# An Antibody Fv Against an Acidic Helical Site on a Neisseriaceae Dioxygenase

The target was a dioxygenase from Neisseriaceae, or possibly one domain of it. The binder was an antibody Fv. H: marks its heavy chain and L: its light chain, and residues without a prefix belong to the target. Numbering runs sequentially along each chain. Every structure here was modeled, and every verdict on binding is a prediction resting on a computed interface score, not a measurement.

Target sequence: MSELTDYFRNEAPGAAAETLDFWLHECSLDEAPTAVEVAEWQAVFAARGGKFLRLAEQCRQWLAEEGA

Starting design: VH: EVQLVESGGGLVQPGGSLRLSCAASGFTYSGYNMHWVRQAPGKGLEWVAYIGSSGSLISYADSVKGRFTISADTSKNTAYLQMNSLRAEDTAVYYCARGSEDSPLYLLYWGQGTLVTVSS VL: DIQMTQSPSSLSASVGDRVTITCRASQSVYNYLAWYQQKPGKAPKLLIYSASTLQSGVPSRFSGSRSGTDFTLTISSLQPEDFATYYCQQTLTPRRTFGQGTKVEIK

A model of the two together, with the target as the first chain:
């Protein structure tokens, strides 16, 4: 999913939020992201800061639920 | 079997409103996880709107944002497209479409389409 | 939005011909690309997903490939039932943008 990580690195907050929500919650079975991928996305959002911190928190919450 | 049936198309004047319906059967979901795609006469396909599996993720094409509203009624297995402030360029056949359980990314199931004509 | 540019807009071919249609994404979409076939008066039909995977029931003469942001649909030996319009669609983002289509006609 390197293209999604690059997309999240460059995209505006609103579009990124829609796309993140889709991949975290609308995909199941073989289409769901891995914990490694979501951790990469979290790091990208944390580094971007500002409005992206909410998206980083969404990734963190998802990772915590999958790790349980 | 999975089946989608659109309804609610017709002739309307510019500035008018219509509500389209997409009735789903053979799904365990109720009208969520649905796309609307339109096709103007003699033209290509244009994605219009999406409503996610929980109803909380909603996305629109820029050309319709602020004028169209997608929704679903879980008790009726039906998705809706409320179209307000209609313009001549909204004239099209409107399809509803969705993915399968195995791959929600790709539009496997399509309705037959319903025609919306916006004309003075 | 991610824009998908198809070429050619139309082509004429004979039964038995090898046909290629291309689609270029405005930015990388990885393998998140689908191809659809549409005949007049009918809803589109999914042919290929994930750039290169054939949907169940689709003849093996259809194939898809990716090179960077360029995607190709190939029909190895055109049949009478393949005269239709073909669309690509990116599926990386919820905004499922389509290419403008390629009409394949009888020569």
């Amino acid at each position: 999913m390197s293209e999604l990580t690059d997309y999240f690195r460059n995209e505006a907050p609103g579009a990124a939020a829609e796309t993140l929500d889709f991949w975290l919650h609308e995909c199941s079975l073989d289409e769901a992201p891995t914990a490694v991928e979501v951790a990469e996305w979290q790091a990208v959002f944390a580094a971007r800061g500002g409005k992206f911190l909410r998206l980083a928190e969404q990734c963190r919450q998802w990772l915590a639920e999958e790790g349980a | 079997e999975v089946q989608l049936v659109e309804s609610g198309g017709g002739l309307v004047q510019p500035g008018g409103s219509l509500r389209l319906s997409c009735a789903a059967s053979g799904f365990t979901y109720s009208g969520y996880n649905m796309h609307w795609v339109r096709q103007a006469p003699g033209k290509g396909l244009e994605w219009v709107a999406y409503i996610g599996s929980s109803g909380s993720l909603i996305s629109y094409a820029d050309s319709v944002k602020g004028r169209f509203t997608i929704s679903a009624d879980t008790s009726k297995n039906t998705a809706y497209l409320q179209m307000n402030s209609l313009r001549a360029e909204d004239t099209a056949v409107y399809y509803c479409a969705r993915g399968s359980e195995d791959s929600p990314l790709y539009l496997l199931y399509w309705g037959q389409g319903t025609l919306v004509t916006v004309s003075s | 939005d991610i824009q998908m540019t198809q070429s050619p807009s139309s082509l004429s071919a004979s039964v038995g011909d090898r046909v290629t249609i291309t689609c270029r994404a405005s930015q990388s979409v990885y393998n998140y690309l689908a191809w659809y076939q549409q005949k007049p008066g009918k809803a589109p039909k999914l042919l290929i997903y994930s750039a290169s995977t054939l949907q169940s029931g689709v003849p093996s003469r259809f194939s898809g490939s990716r090179s960077g942001t360029d995607f190709t649909l190939t029909i190895s030996s055109l049949q009478p039932e393949d005269f239709a319009t073909y669309y690509c669609q990116q599926t990386l983002t919820p905004r499922r943008t389509f290419g403008q289509g390629t009409k394949v006609e009888i020569k």

## The site

The starting Fv sat on a mostly helical surface that mixes acidic and greasy residues. E3, E18, D21, E26 and E31 supply negative charge, while L4, Y7, F22 and W23 offer hydrophobic and aromatic surface. The heavy chain covered F22 with H:Y50 and H:L57 from CDR-H2 and H:L105 from CDR-H3. The light chain reached L4, Y7 and W23, and two of its arginines, L:R66 and L:R95, formed salt bridges with E3 and E18.

## Trial 1: H:S53D and L:S28N

This trial paired H:S53D in CDR-H2 with L:S28N in CDR-L1. The pair came out behind in the prediction, so the starting design remained the incumbent. H:S53 had bonded to E26 through both its backbone and its side chain, and L:S28 had hydrogen-bonded to E3. Neither replacement could be placed reliably in the model. A likely reason is that aspartate put a negative charge beside the acidic E26, though the trial did not separate the two swaps.

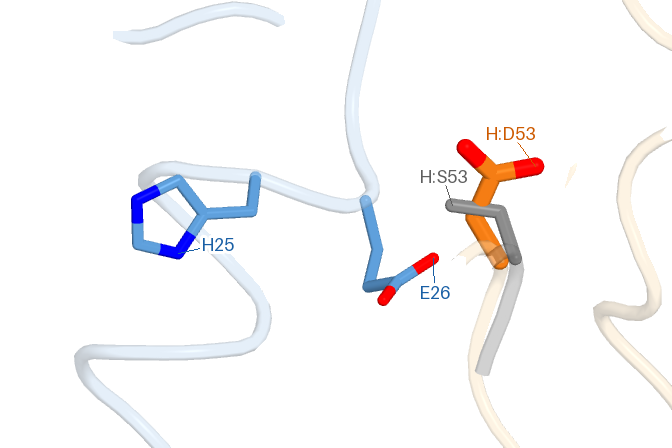
H:S53D laid onto the earlier design's pose, with the old side chain gray, the new one orange, and target residues H25 and E26 blue. Dashes in these pictures mark polar contacts in a single prediction; the discussion ignores those that don't recur across predictions.

## Trial 2: L:S28N, L:P94L and L:R95Y

Three light-chain swaps were made together: L:S28N in CDR-L1, and L:P94L and L:R95Y in CDR-L3. The calculation rated them about level with the incumbent, which stayed. L:N28 lost the contact with E3, but L:Y30 gained a hydrogen bond to that residue's backbone. L:L94 still covered E18 and F22, and its backbone bonded to T19. L:Y95 gave up the salt bridge with E18 for fleeting contact with E11 and A15. Gains and losses may have offset each other. As L:S28N was tolerated here, suspicion for trial 1 leans toward H:S53D, without proving it.

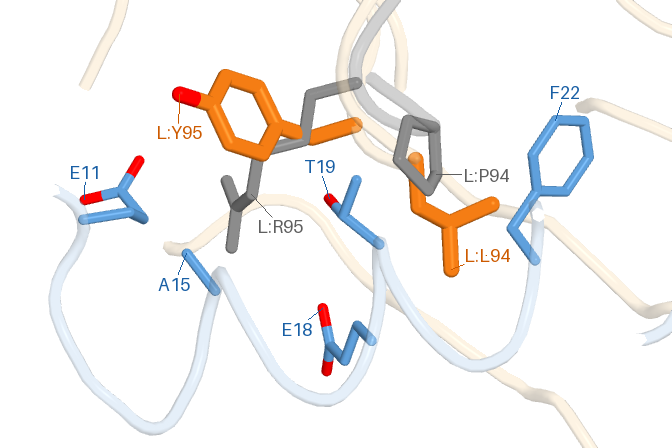
L:P94L and L:R95Y near target residues E11, A15, E18, T19 and F22.

## Trial 3: H:P104T

A single swap, H:P104T, changed the middle of CDR-H3. It was favored by the calculation and became the incumbent. H:P104 had only rested against C27. H:T104 kept that contact, added F22, and hydrogen-bonded to E31 through both backbone and side chain. The probable advantage is polarity: threonine has a hydroxyl to offer an acidic neighbor, and proline has no such group.

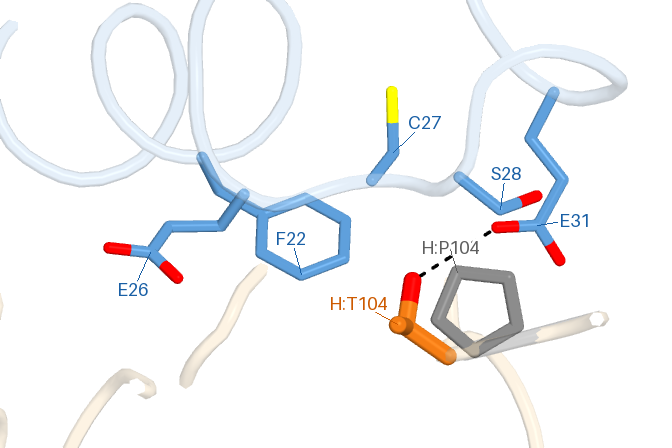
H:P104T beside target residues F22, E26, C27, S28 and E31.

## Trial 4: H:S53K and H:S56R

Two CDR-H2 serines were replaced by basic residues, H:S53K and H:S56R. Together they came out ahead in the prediction, and both were carried forward. H:K53 kept the backbone bond to E26, laid its longer side chain against that residue, and used it to hydrogen-bond to the backbone of C27. H:S56 had made only marginal contact with E26, whereas H:R56 formed a salt bridge with D21. Positive charge facing an acidic surface plausibly explains the gain, but the share owed to each swap is unknown.

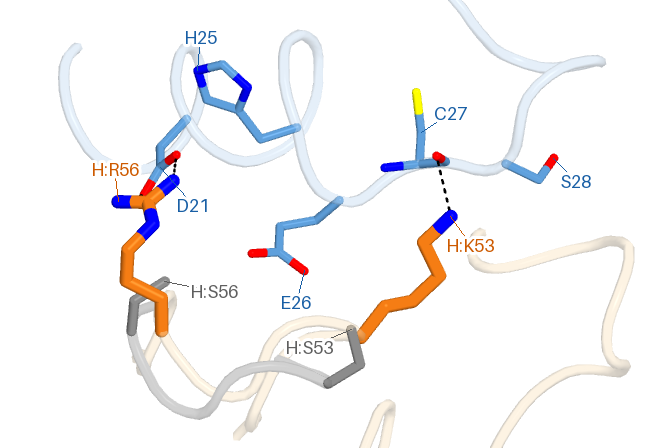
H:S53K and H:S56R with target residues D21, H25, E26, C27 and S28.

## Trial 5: H:S54Y, H:L57F and L:P94H

This trial combined H:S54Y and H:L57F in CDR-H2 with L:P94H in CDR-L3. It was strongly disfavored by the calculation, and the incumbent held. H:S54 had bonded to E26 through backbone and side chain, H:L57 had covered E18, D21, F22 and E26, and L:P94 had touched E18, T19 and F22. None of the three new residues had a trustworthy position. Added bulk may have been hard to fit in a contact already formed, but the model cannot say which swap did the harm.

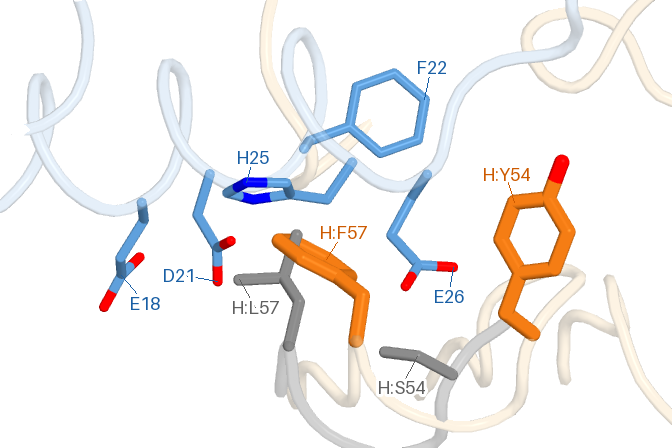
H:L57F and H:S54Y around target residues E18, D21, F22, H25 and E26.

## Trial 6: H:D102Y

H:D102Y exchanged an acidic CDR-H3 residue for an aromatic one. The prediction put it level with the incumbent, which was kept. The one listed contact, a hydrogen bond from the residue's backbone to S28, was the same before and after. Since the backbone made that bond, a new side chain need not have disturbed it, which fits the neutral result.

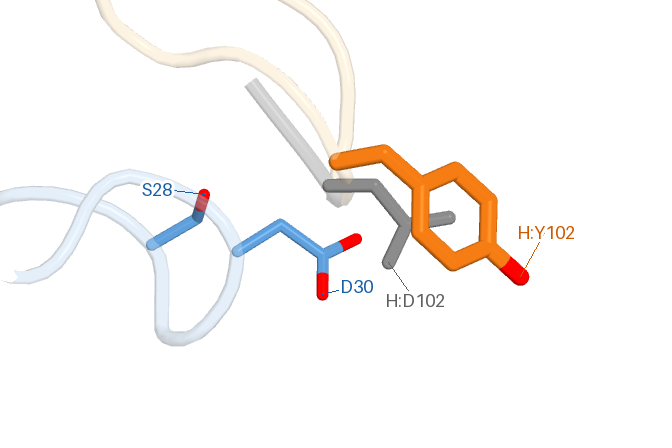
H:D102Y close to target residues S28 and D30.

## Trial 7: H:R56K and H:L57V

Neighboring CDR-H2 residues changed together, as H:R56K and H:L57V. The pair was disfavored by the calculation and was dropped. H:K56 kept the positive charge but not the salt bridge with D21, and had no steady contact of its own. H:V57 held on to E26 but lost E18, D21 and F22. Valine's smaller side chain probably covered less hydrophobic surface; how the penalty divided between the swaps is open.

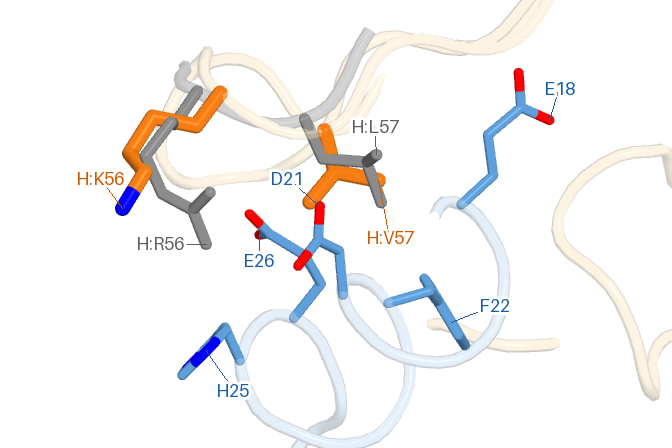
H:L57V and H:R56K near target residues E18, D21, F22, H25 and E26.

## Trial 8: H:D102R, H:L107F and L:Y30F

H:D102R and H:L107F in CDR-H3 were tried with L:Y30F in CDR-L1. The set came out ahead in the prediction, and all three swaps entered the incumbent. H:R102 kept the backbone bond to S28 and added a salt bridge with D30. H:F107, like the leucine before it, had no steady target contact. L:F30 still lay against E3 but lost a backbone hydrogen bond to it.

Elsewhere, L:I2 met Y7, while hydrogen bonds from H:K53, H:S54 and H:S103 disappeared. The new pairing of opposite charges is the clearest candidate for the gain, though it was not tested alone.

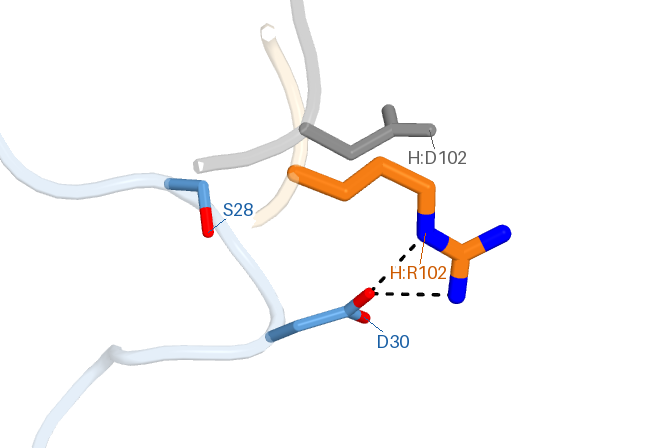
H:D102R beside target residues S28 and D30.

## Trial 9: H:Y29S and L:T91V

H:Y29S in CDR-H1 was joined by L:T91V in CDR-L3. The calculation found little to choose between this pair and the incumbent, which stayed. Position H:29 had no steady target contact with either residue, and L:91 only grazed W23 in both versions. Hydrogen bonds from H:K53 and H:S54 returned, while L:I2 lost Y7. Two positions with so little contact would be expected to matter little.

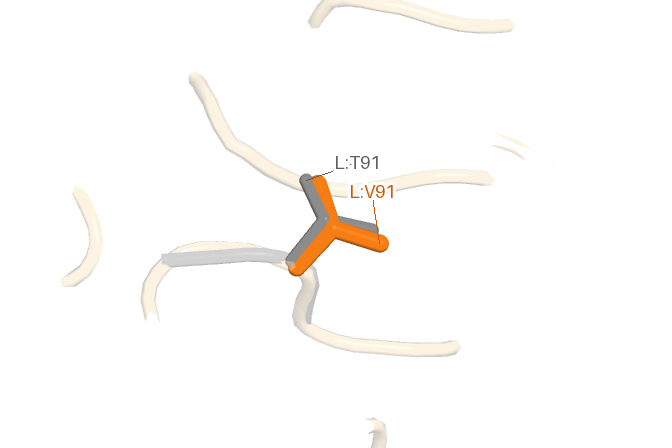
L:T91V, with no target residue close enough to be drawn.

## Trial 10: H:R56S and H:T104P

H:R56S in CDR-H2 was combined with H:T104P, which restored the original CDR-H3 proline. The pair fell far behind in the prediction and was rejected. H:R56 had formed a salt bridge with D21 and lain against H25; H:S56 had no steady contact. H:P104 returned to C27 but lost both hydrogen bonds to E31, and the backbone bond from H:L105 to E31 went too. Lost charge and lost polarity could each have contributed.

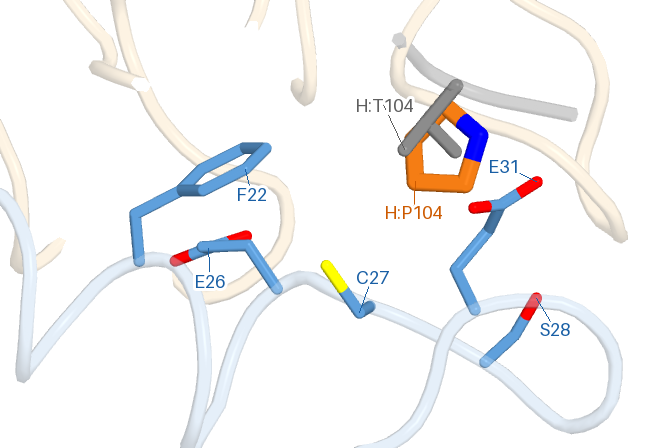
H:T104P with target residues F22, E26, C27, S28 and E31.

## Trial 11: H:T104P

Here H:T104P was made alone. It was again strongly disfavored by the calculation, and the threonine stayed. Both H:T104 bonds to E31 vanished, as did the backbone bond from H:L105, and H:L57 lost its contact with D21. This isolates the proline as enough for a large predicted loss, so trial 10 is no clear evidence against H:R56S. As in trial 3, the difference probably lies in threonine's polar link to E31.

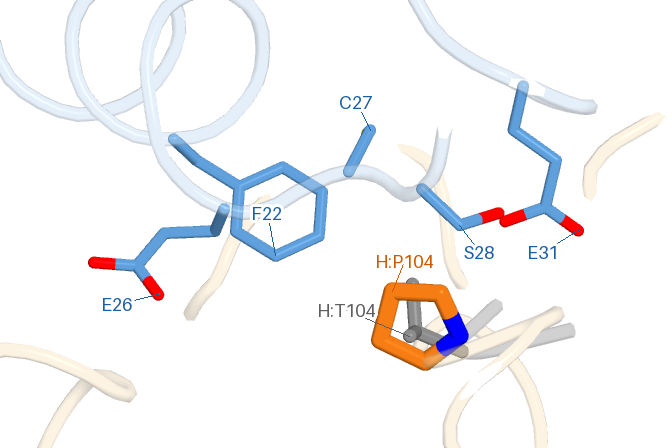
H:T104P, made alone, beside target residues F22, E26, C27, S28 and E31.

## Trial 12: H:R56D, H:R102L and L:R95Y

Three arginines were replaced at once, by H:R56D, H:R102L and L:R95Y. The trio came out behind in the prediction, leaving the incumbent in place. Salt bridges with D21, D30 and E18 were all lost. H:L102 kept its backbone bond to S28, and L:Y95 made only slight contact with Y7. Removing positive charge from an acidic site is the likely problem, but the trial does not rank the three arginines.

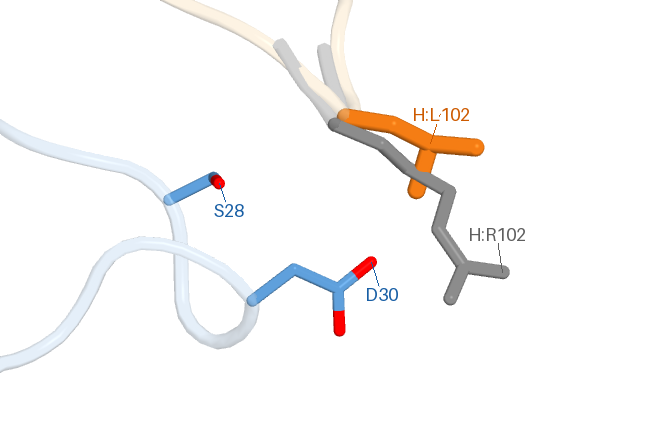
H:R102L close to target residues S28 and D30.

## Trial 13: H:L57R and L:T93K

Two basic residues were introduced, H:L57R in CDR-H2 and L:T93K in CDR-L3. The calculation placed the pair far behind, and the incumbent was retained. This happened despite new salt bridges, from H:R57 to D21 and E26 and from L:K93 to E11. In exchange, H:57 no longer covered F22, H:R56 lost its salt bridge with D21, and L:P94 lost T19. One reading is that charge could not replace leucine's greasy contact with F22, though L:T93K may share the blame.

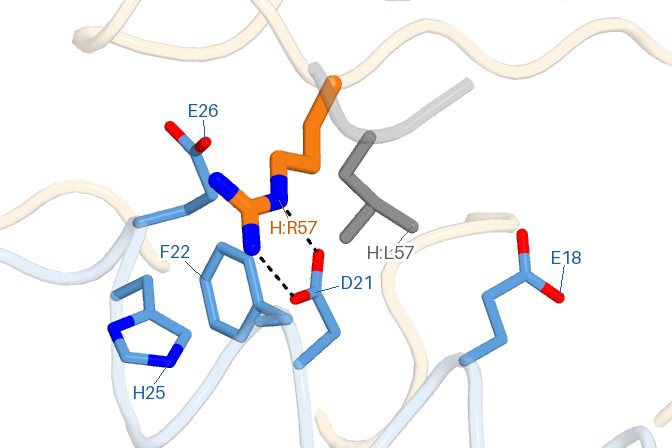
H:L57R around target residues E18, D21, F22, H25 and E26.

## Trial 14: L:V29I

L:V29I made a small hydrophobic enlargement in CDR-L1. It was rated about even with the incumbent, which was kept. Neither residue had a steady contact with the target. L:I2 lost Y7, as it had in trial 9, again without a clear change in the prediction. A conservative swap away from the interface offers little reason to expect more.

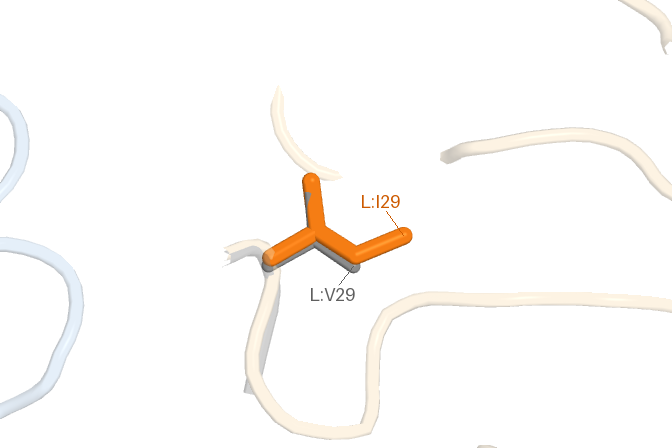
L:V29I, with no target residue close enough to be drawn.

## Trial 15: H:N33G

H:N33G removed a polar side chain from CDR-H1. The prediction showed no real difference, and the incumbent stood. H:N33 had hydrogen-bonded to the backbone of E26; H:G33, with no side chain to do so, had no steady contact. L:I2 also lost Y7. The contacts do not explain why losing that bond cost so little.

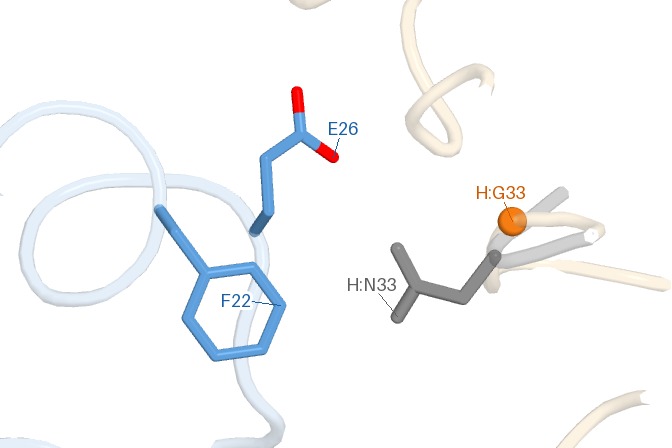
H:N33G near target residues F22 and E26.

## The final design

The best design overall was the incumbent set in trial 8, and it was predicted to be far better than the start. It carried H:S53K, H:S56R, H:D102R, H:P104T, H:L107F and L:Y30F.

Final design: VH: EVQLVESGGGLVQPGGSLRLSCAASGFTYSGYNMHWVRQAPGKGLEWVAYIGKSGRLISYADSVKGRFTISADTSKNTAYLQMNSLRAEDTAVYYCARGSERSTLYFLYWGQGTLVTVSS VL: DIQMTQSPSSLSASVGDRVTITCRASQSVFNYLAWYQQKPGKAPKLLIYSASTLQSGVPSRFSGSRSGTDFTLTISSLQPEDFATYYCQQTLTPRRTFGQGTKVEIK

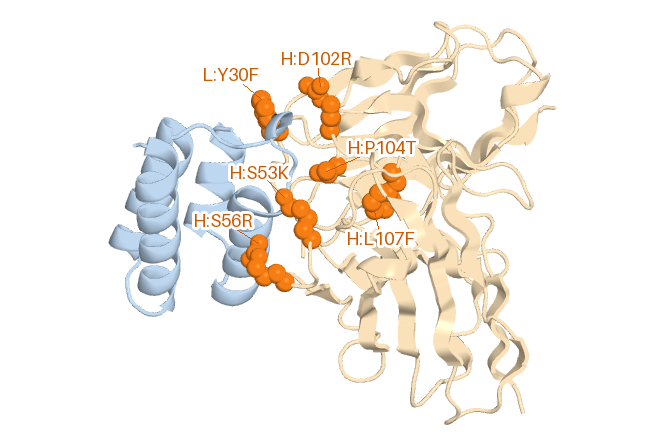
The whole final complex, with the target pale blue, the binder pale orange, and the side chains that differ from the start shown as orange spheres.

## What this target wants from a binder

The predictions favor a greasy core ringed by positive and polar side chains. H:T104 is the best-supported position: proline gave way to threonine with a gain, and the reverse swap alone brought a large loss. A small polar side chain that can bond to E31 is preferred there.

Around it, the predictions favor basic residues facing the acids: lysine at H:53 by E26, and arginine at H:56 by D21 and at H:102 by D30. These gains came in combinations, so their individual worth is uncertain. At H:56, lysine was no evident substitute, and at H:102, tyrosine was no better than the original aspartate. Acidic residues are best avoided at H:53 and H:56, with the same caution.

Leucine looks best kept at H:57, against F22. Phenylalanine, valine and arginine all came out behind there, though always alongside other swaps. New charge is therefore not a safe trade for hydrophobic cover.

L:R95 is less settled: losing its salt bridge with E18 was tolerated in one combination and accompanied a loss in another. H:N33, H:Y29, L:T91 and L:V29 appear to leave room for change, since swaps there made little predicted difference.